# Ranking antibody variants against an SCP2 domain-containing protein

The target is an SCP2 domain-containing protein: MGSSSFRSPQEFREVIDQIFGLMDGDEMGPQLRDADVPQRFEFEDLDLVVNVRAARPDEDGRYIVWEWTDDVDWEPKVRMEMSSETANKYFQGKENIAMAIARRRIKTGGDIKAALALIPVVKPVYARYVDLVEREYPHLKV

The starting antibody Fv, numbered sequentially along each chain: VH: QVQLVQSGAEVKKPGASVKVSCKASGYTFTSHEIHWVRQAPGQGLEWMGYIDPDDGETKYNEKFRGKATMTSDTSASTAYMELSSLRSDDTAVYYCARDTMHDVNFHYWGQGTTVTVSS VL: DIVMTQSPSTLSASVGDRVTITCKASQDVGFYYAWYQQKPGKAPKLLISDLVGRASGVPSRFSGSGSGTEFTLTISSLQPDDFATYFCQQSGGARYTFGQGTKLEIK

Folding the sequences together gives this model.
Amino acid sequence: MGSSSFRSPQEFREVIDQIFGLMDGDEMGPQLRDADVPQRFEFEDLDLVVNVRAARPDEDGRYIVWEWTDDVDWEPKVRMEMSSETANKYFQGKENIAMAIARRRIKTGGDIKAALALIPVVKPVYARYVDLVEREYPHLKV
Amino acid sequence: QVQLVQSGAEVKKPGASVKVSCKASGYTFTSHEIHWVRQAPGQGLEWMGYIDPDDGETKYNEKFRGKATMTSDTSASTAYMELSSLRSDDTAVYYCARDTMHDVNFHYWGQGTTVTVSS
Amino acid sequence: DIVMTQSPSTLSASVGDRVTITCKASQDVGFYYAWYQQKPGKAPKLLISDLVGRASGVPSRFSGSGSGTEFTLTISSLQPDDFATYFCQQSGGARYTFGQGTKLEIK
């Protein structure tokens, strides 16, 4: 088994759920909902898939919704496949996402530029991730 | 704050070799590739390749394979580019350059090192 | 290799003019392209990256536009300081290529 800094797929989900929870707040959520860029992420080393979309009108109090499943009845506008290590490095400023895509550390499909245009919107996440790792998951520090 | 400072001008005879240095400061040296770009007198820019100081990985433009050798010394925060078997058409200014965390394009450049090869 | 072809090779213009330089790529480079300015005796300076827009410290009169295989650099009101040579670049993958350059002469 290749080494992952994450102790389990469950730990990875716990960390990523907190990141999506921050995005689903008043600071970032409205722009993410209005952009409406449904995305699918695959984490090959952990055999995990998460699908993210804008909240529907009947999902009051929400801006985005995410589901840990490989079985959705809709087509994502953007697909990204990467290792959990690439994701961990990226959120700690140790991976250039533009370079990772160009060099195929992140495999992509669909409207990639639409997804990358959201990076400025979610910039607050990076400091929050580093703080989360330092406080609660020091074994993830890179 | 980020700085790339290159070694001084060199004058060499054909057949010699030259090693140009690029000392980095203001960031963690192993976090970014160092690229090398050539500009012959009165000519445009030509990408030569890169070195990744983290693991020593290199990639060369095929035109410079066997001509250029890129290395780094992490303890000195310095990248090197050596040209072998110099010819008069190797006369050029040689630049080192670096990307940023969210862009692959060269936001930082060294001041350039002029290498003159004359008989 | 992806060939980057600039036009024009030389451009003469007056202070205050709007100028446009065009770059064509031999294949789709997506958003992996940039524009550089180089003054005589100096290193190139990044002006525009499609990924991040104008580089730090670059005046707002410089803008880039385009898609896929054709890109433009526009200077909306030419200043005396803009006399320079301009290069486009593709930066997709691990291989990089530059256009041949456009010399902008101010009159």

Nothing here is measured experimentally; all structures and binding effects are computational predictions.

## Candidate 1

Heavy-chain D103T with light-chain F31L/A94L vs. the running best, here the starting design: predicted to be far weaker.

Heavy-chain D103 in CDR-H3 makes a backbone hydrogen bond with target N96, and light-chain F31 in CDR-L1 rests against target I112, K113 and L116. Light-chain A94 in CDR-L3 has no consistent partner. Leucine may cover the helical patch less well than an aromatic ring, but the candidate cannot be placed reliably on the target, and no single change can be blamed.

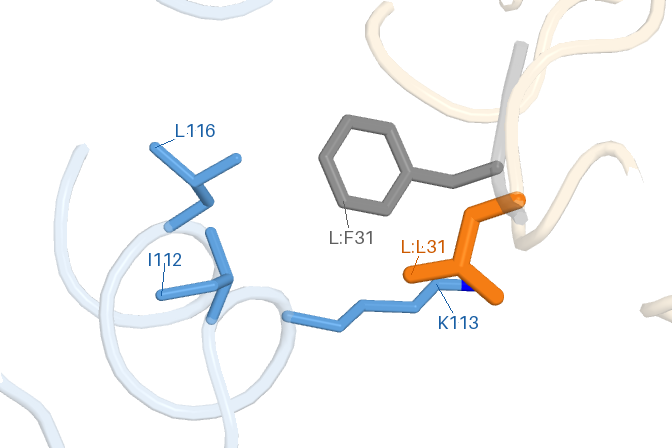
Light-chain F31L, overlaid on the earlier pose, with the old side chain gray, the new one orange and target I112, K113 and L116 blue. Throughout, dashed lines are the polar contacts of just the one model drawn; the text counts only contacts that most of the models share.

## Candidate 2

All told, the variant with heavy-chain M101V and light-chain Y32L is predicted to bind far more weakly.

Heavy-chain M101 in CDR-H3 lies against target loop residues G93 and E95. Light-chain Y32 in CDR-L1 covers target A98 and A102 and hydrogen-bonds to the A98 backbone. No dependable binding arrangement emerges after the changes. Valine's shorter reach could be responsible, as could the loss of tyrosine's ring.

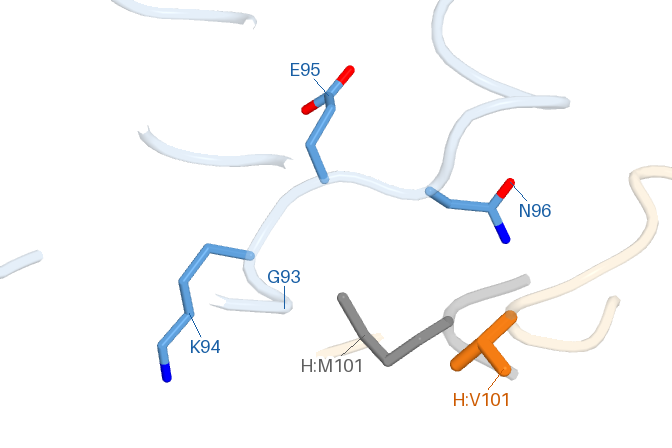
Heavy-chain M101V beside target G93, K94, E95 and N96.

## Candidate 3

The changes are light-chain G93Q/A94G. Predicted verdict: a gain.

Beforehand, light-chain G93 only grazes target A102, and its CDR-L3 neighbor A94 makes no steady contact. Afterward, Q93 brushes target A102 and R103, while G94 brushes target M99, A102 and R103. Glutamine adds reach, and dropping a methyl group may let the loop settle nearer the helix, though such faint contacts explain little. Both changes carry forward in the new running best.

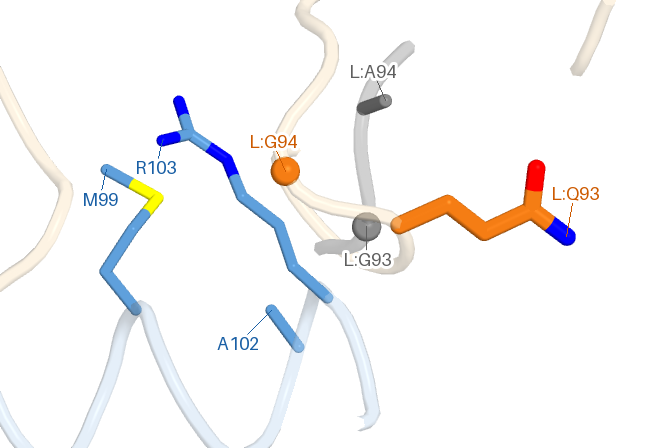
Light-chain G93Q/A94G beside target M99, A102 and R103.

## Candidate 4

Should heavy-chain H35W be made, recognition of the target is expected to deteriorate sharply.

Heavy-chain H35 in CDR-H1 only just reaches target R103, yet tryptophan here leaves no convincing complex. This position usually lies near the junction of the two variable domains, so a larger ring may disturb the floor of the binding site. Little contact need not mean spare room.

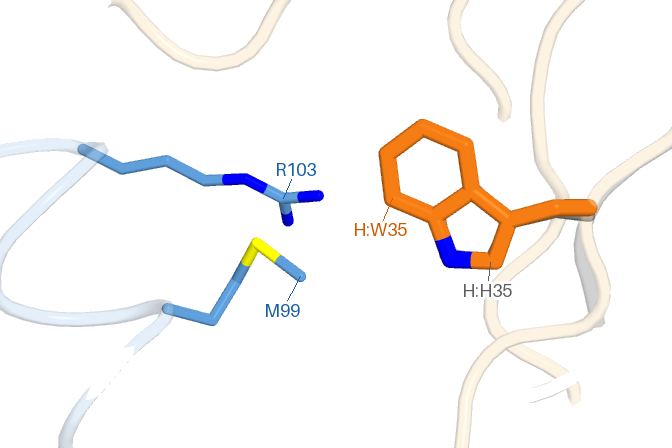
Heavy-chain H35W beside target M99 and R103.

## Candidate 5

What light-chain F31W produces is much weaker predicted binding.

Phenylalanine lies against target I112, K113 and L116. Tryptophan keeps I112 and K113 but loses L116. The bulkier ring probably fits this helical surface less closely, leaving a hydrophobic side chain uncovered. The running best keeps F31.

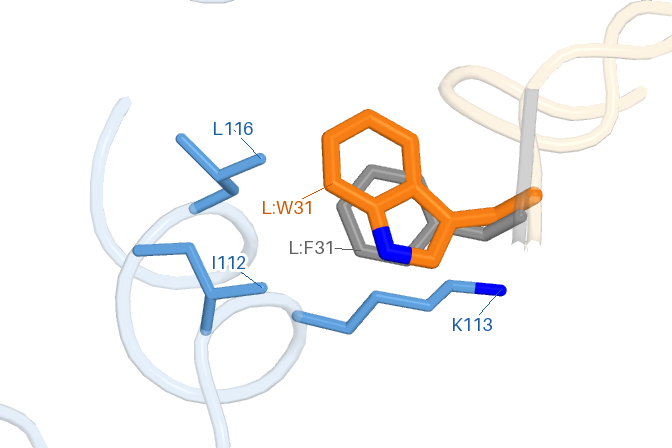
Light-chain F31W beside target I112, K113 and L116.

## Candidate 6

With heavy-chain E33Q and light-chain Q93L, the modelled bond with the target is far weaker than in the running best.

Heavy-chain E33 in CDR-H1 forms a salt bridge with target R103, whereas light-chain Q93 merely skims target A102 and R103. The candidate has no reliable placement. Glutamine keeps glutamate's size without its charge, making the lost charge pair a plausible cause, although the light-chain change may contribute.

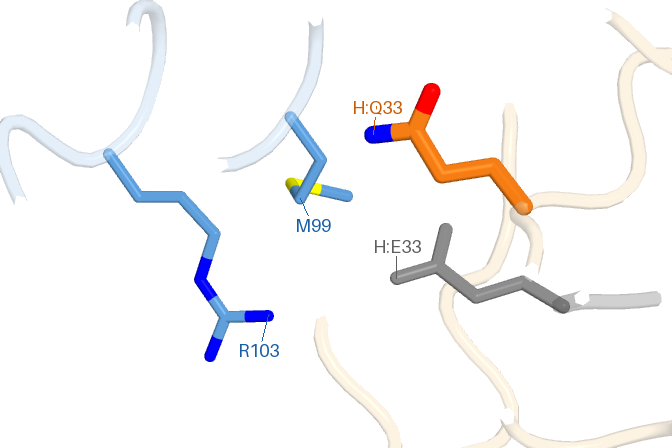
Heavy-chain E33Q beside target M99 and R103.

## Candidate 7

Heavy-chain M101G with light-chain L51Y/S91I vs. the running best: much weaker in the prediction.

In the running best, heavy-chain M101 leans on target G93. Light-chain L51 in CDR-L2 lightly touches target A98 and L116, and light-chain S91 in CDR-L3 grazes target A102. The new contacts are too uncertain to read. Glycine removes a packing side chain while tyrosine and isoleucine add bulk, so both a gap and crowding are possible.

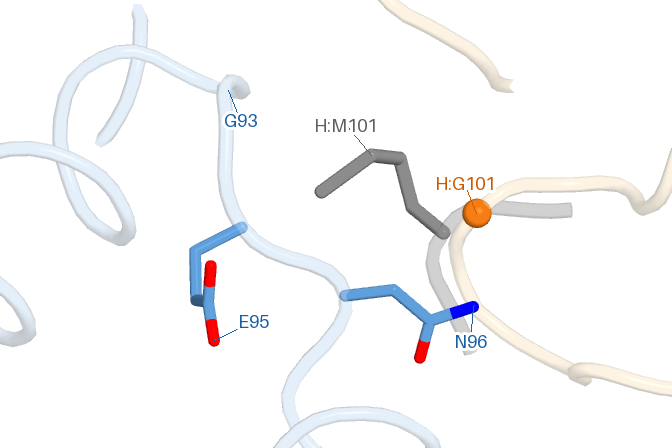
Heavy-chain M101G, overlaid on the earlier pose, beside target G93, E95 and N96.

## Candidate 8

All told, the heavy-chain D54Q variant is predicted to bind about as well as the running best.

Heavy-chain D54 in CDR-H2 has no stable contact, and glutamine only brushes target K89 and K94. The position seems to lie at the rim, where a flexible polar side chain can stay mostly in water. The change is not carried forward.

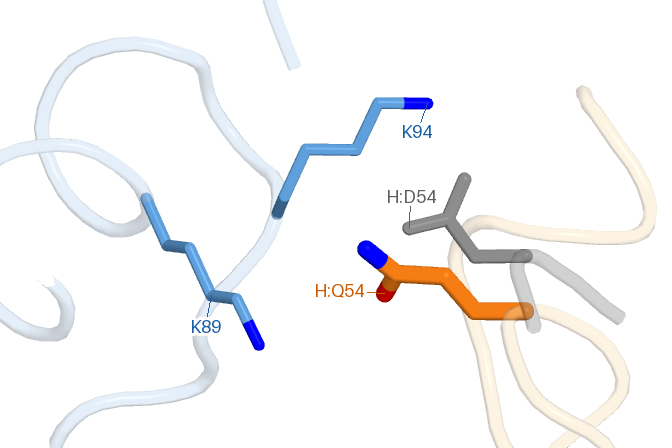
Heavy-chain D54Q beside target K89 and K94.

## Candidate 9

The changes are heavy-chain M101A and light-chain D50W/G92N. Predicted verdict: a large loss.

Alanine trims the methionine that meets target G93. Tryptophan removes the CDR-L2 charge that forms a salt bridge with target K113, and asparagine adds a side chain where light-chain G92 passes close to target A102. Any of these could matter, and no trustworthy complex emerges to separate them.

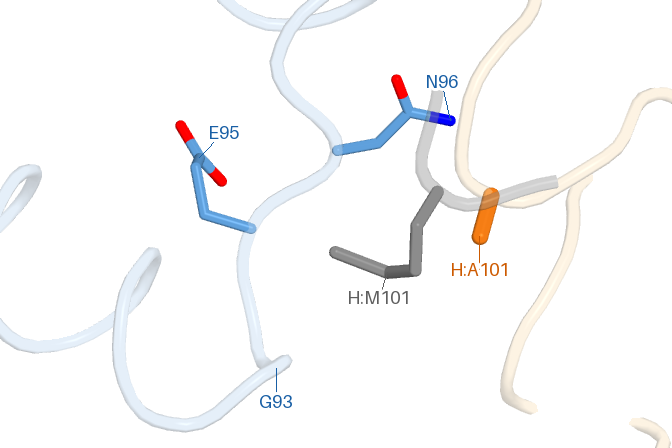
Heavy-chain M101A beside target G93, E95 and N96.

## Candidate 10

Should heavy-chain T30V and light-chain G94A/Y96R be made, predicted recognition deteriorates greatly.

Heavy-chain T30 in CDR-H1 has no regular partner. Light-chain G94 skims target M99, A102 and R103, and light-chain Y96 grazes target M99. The candidate's position on the target is unresolved. Arginine brings a positive charge toward the helix bearing target R103, which may be unfavorable; the return to alanine cannot be judged separately.

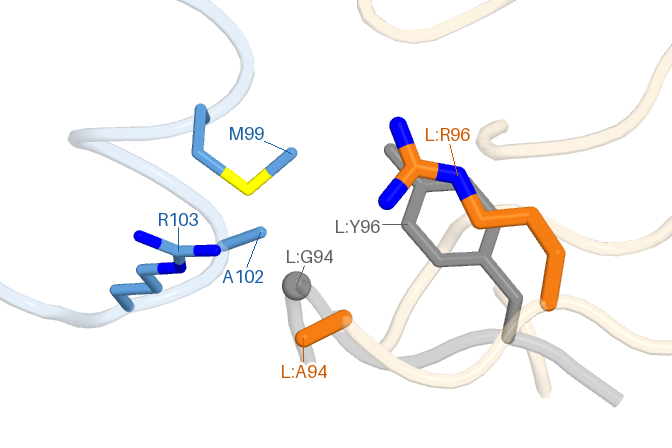
Light-chain G94A/Y96R beside target M99, A102 and R103.

## Candidate 11

What heavy-chain E33R and light-chain G94L together produce is far weaker computed binding.

The glutamate paired with target R103 becomes a like charge, and leucine adds bulk where glycine approaches target M99, A102 and R103. No credible bound structure results. Repulsion and crowding are both reasonable inferences. As in candidate 6, losing the acid accompanies a large drop, but it is not tested alone.

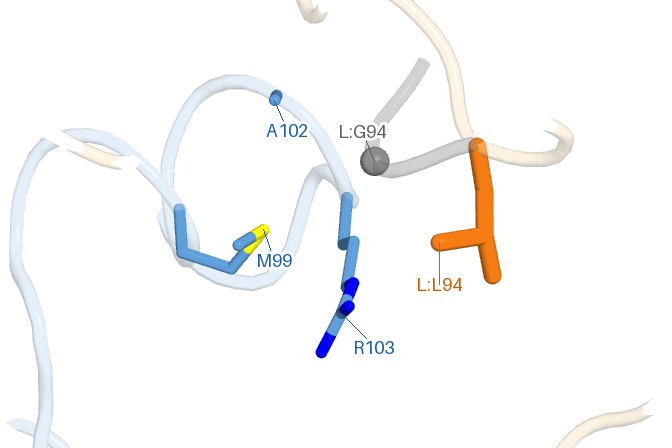
Light-chain G94L, overlaid on the earlier pose, beside target M99, A102 and R103.

## Candidate 12

In the light-chain Y32W variant, the predicted bond with the target is stronger than in the running best.

At this stage, tyrosine hydrogen-bonds to the backbone of target A98 and A102 and rests on A102. Tryptophan gives up those bonds and spreads across target A98, I101 and A102. Nearby, light-chain L51 takes over the contact with target L116 from light-chain F31, so L116 stays covered.

Broader nonpolar coverage appears to outweigh the hydrogen bonds, a reading also consistent with the smaller leucine in candidate 2. W32 joins the running best.

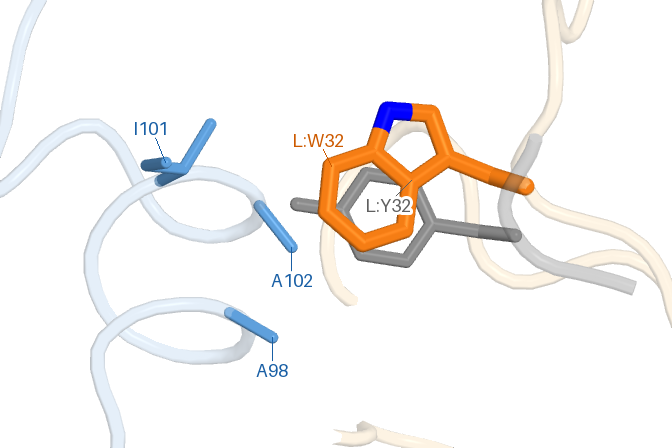
Light-chain Y32W beside target A98, I101 and A102.

## Candidate 13

Heavy-chain S31N/D99P/T100D vs. the running best: predicted to be stronger.

In CDR-H1, S31 scarcely reaches target K94, whereas the longer N31 lies against it and forms a hydrogen bond. In CDR-H3, D99P trades a hydrogen bond with target N96 for packing against target M99. Heavy-chain D100 keeps the backbone hydrogen bond that T100 makes with N96.

Unchanged neighbors also gain contacts: heavy-chain M101 meets target N96, and heavy-chain H102 settles against target Y90 and makes a backbone hydrogen bond with N96. Proline may hold the loop in a better-fitting shape, but the credit belongs to the set. All three changes carry forward.

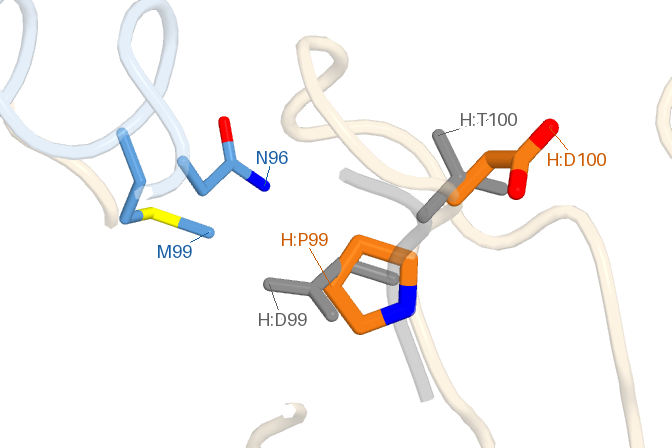
Heavy-chain D99P/T100D beside target N96 and M99.

## Candidate 14

All told, the heavy-chain V104Y variant is expected to bind far more weakly.

Heavy-chain V104 in CDR-H3 nestles against target A98 and M99. With tyrosine, no well-defined complex is predicted. A space that suits compact valine probably cannot take a long ring with a polar tip. The running best keeps V104.

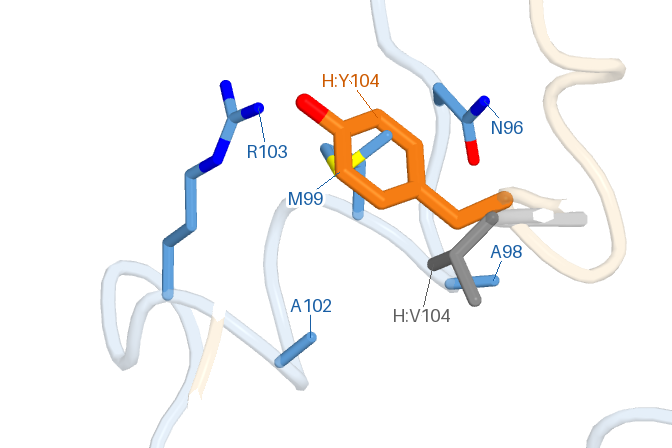
Heavy-chain V104Y, overlaid on the earlier pose, beside target N96, A98, M99, A102 and R103.

## The best design and what the target favors

Candidate 13 is the best overall, with far stronger predicted binding than the start and a confidently modelled interface. It carries heavy-chain S31N/D99P/T100D and light-chain Y32W/G93Q/A94G.

Its sequence: VH: QVQLVQSGAEVKKPGASVKVSCKASGYTFTNHEIHWVRQAPGQGLEWMGYIDPDDGETKYNEKFRGKATMTSDTSASTAYMELSSLRSDDTAVYYCARPDMHDVNFHYWGQGTTVTVSS VL: DIVMTQSPSTLSASVGDRVTITCKASQDVGFWYAWYQQKPGKAPKLLISDLVGRASGVPSRFSGSGSGTEFTLTISSLQPDDFATYFCQQSGQGRYTFGQGTKLEIK

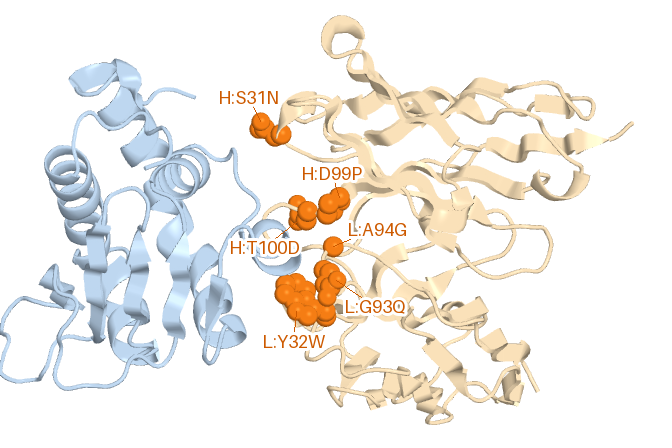
The whole final complex, with the target pale blue, the binder pale orange and side chains that differ from the start as orange spheres.

The predictions favor acids opposite the target's basic residues: heavy-chain E33 at target R103, supported by the ring and hydrogen bond of heavy-chain Y50, and light-chain D50 at target K113.

On the target's helices, they favor nonpolar side chains of matched size. Light-chain W32 covers target A98, I101 and A102, light-chain F31 meets I112 and K113, and light-chain L51 meets L116. Compact heavy-chain P99 and V104 sit against target M99.

Along the target's loop, they favor backbone hydrogen bonds to N96 from heavy-chain D100, H102 and D103, with the long heavy-chain M101 alongside and polar heavy-chain N31 at target K94. Heavy-chain H102 also lies against target Y90, I97 and I119 and hydrogen-bonds to Y126.

The clearest thing to avoid is extra bulk at heavy-chain 35 and 104 or light-chain 31, each tested alone. With less certainty, because those changes come in groups, the predictions also favor keeping both salt bridges, heavy-chain M101 and the light-chain Q93/G94 pair.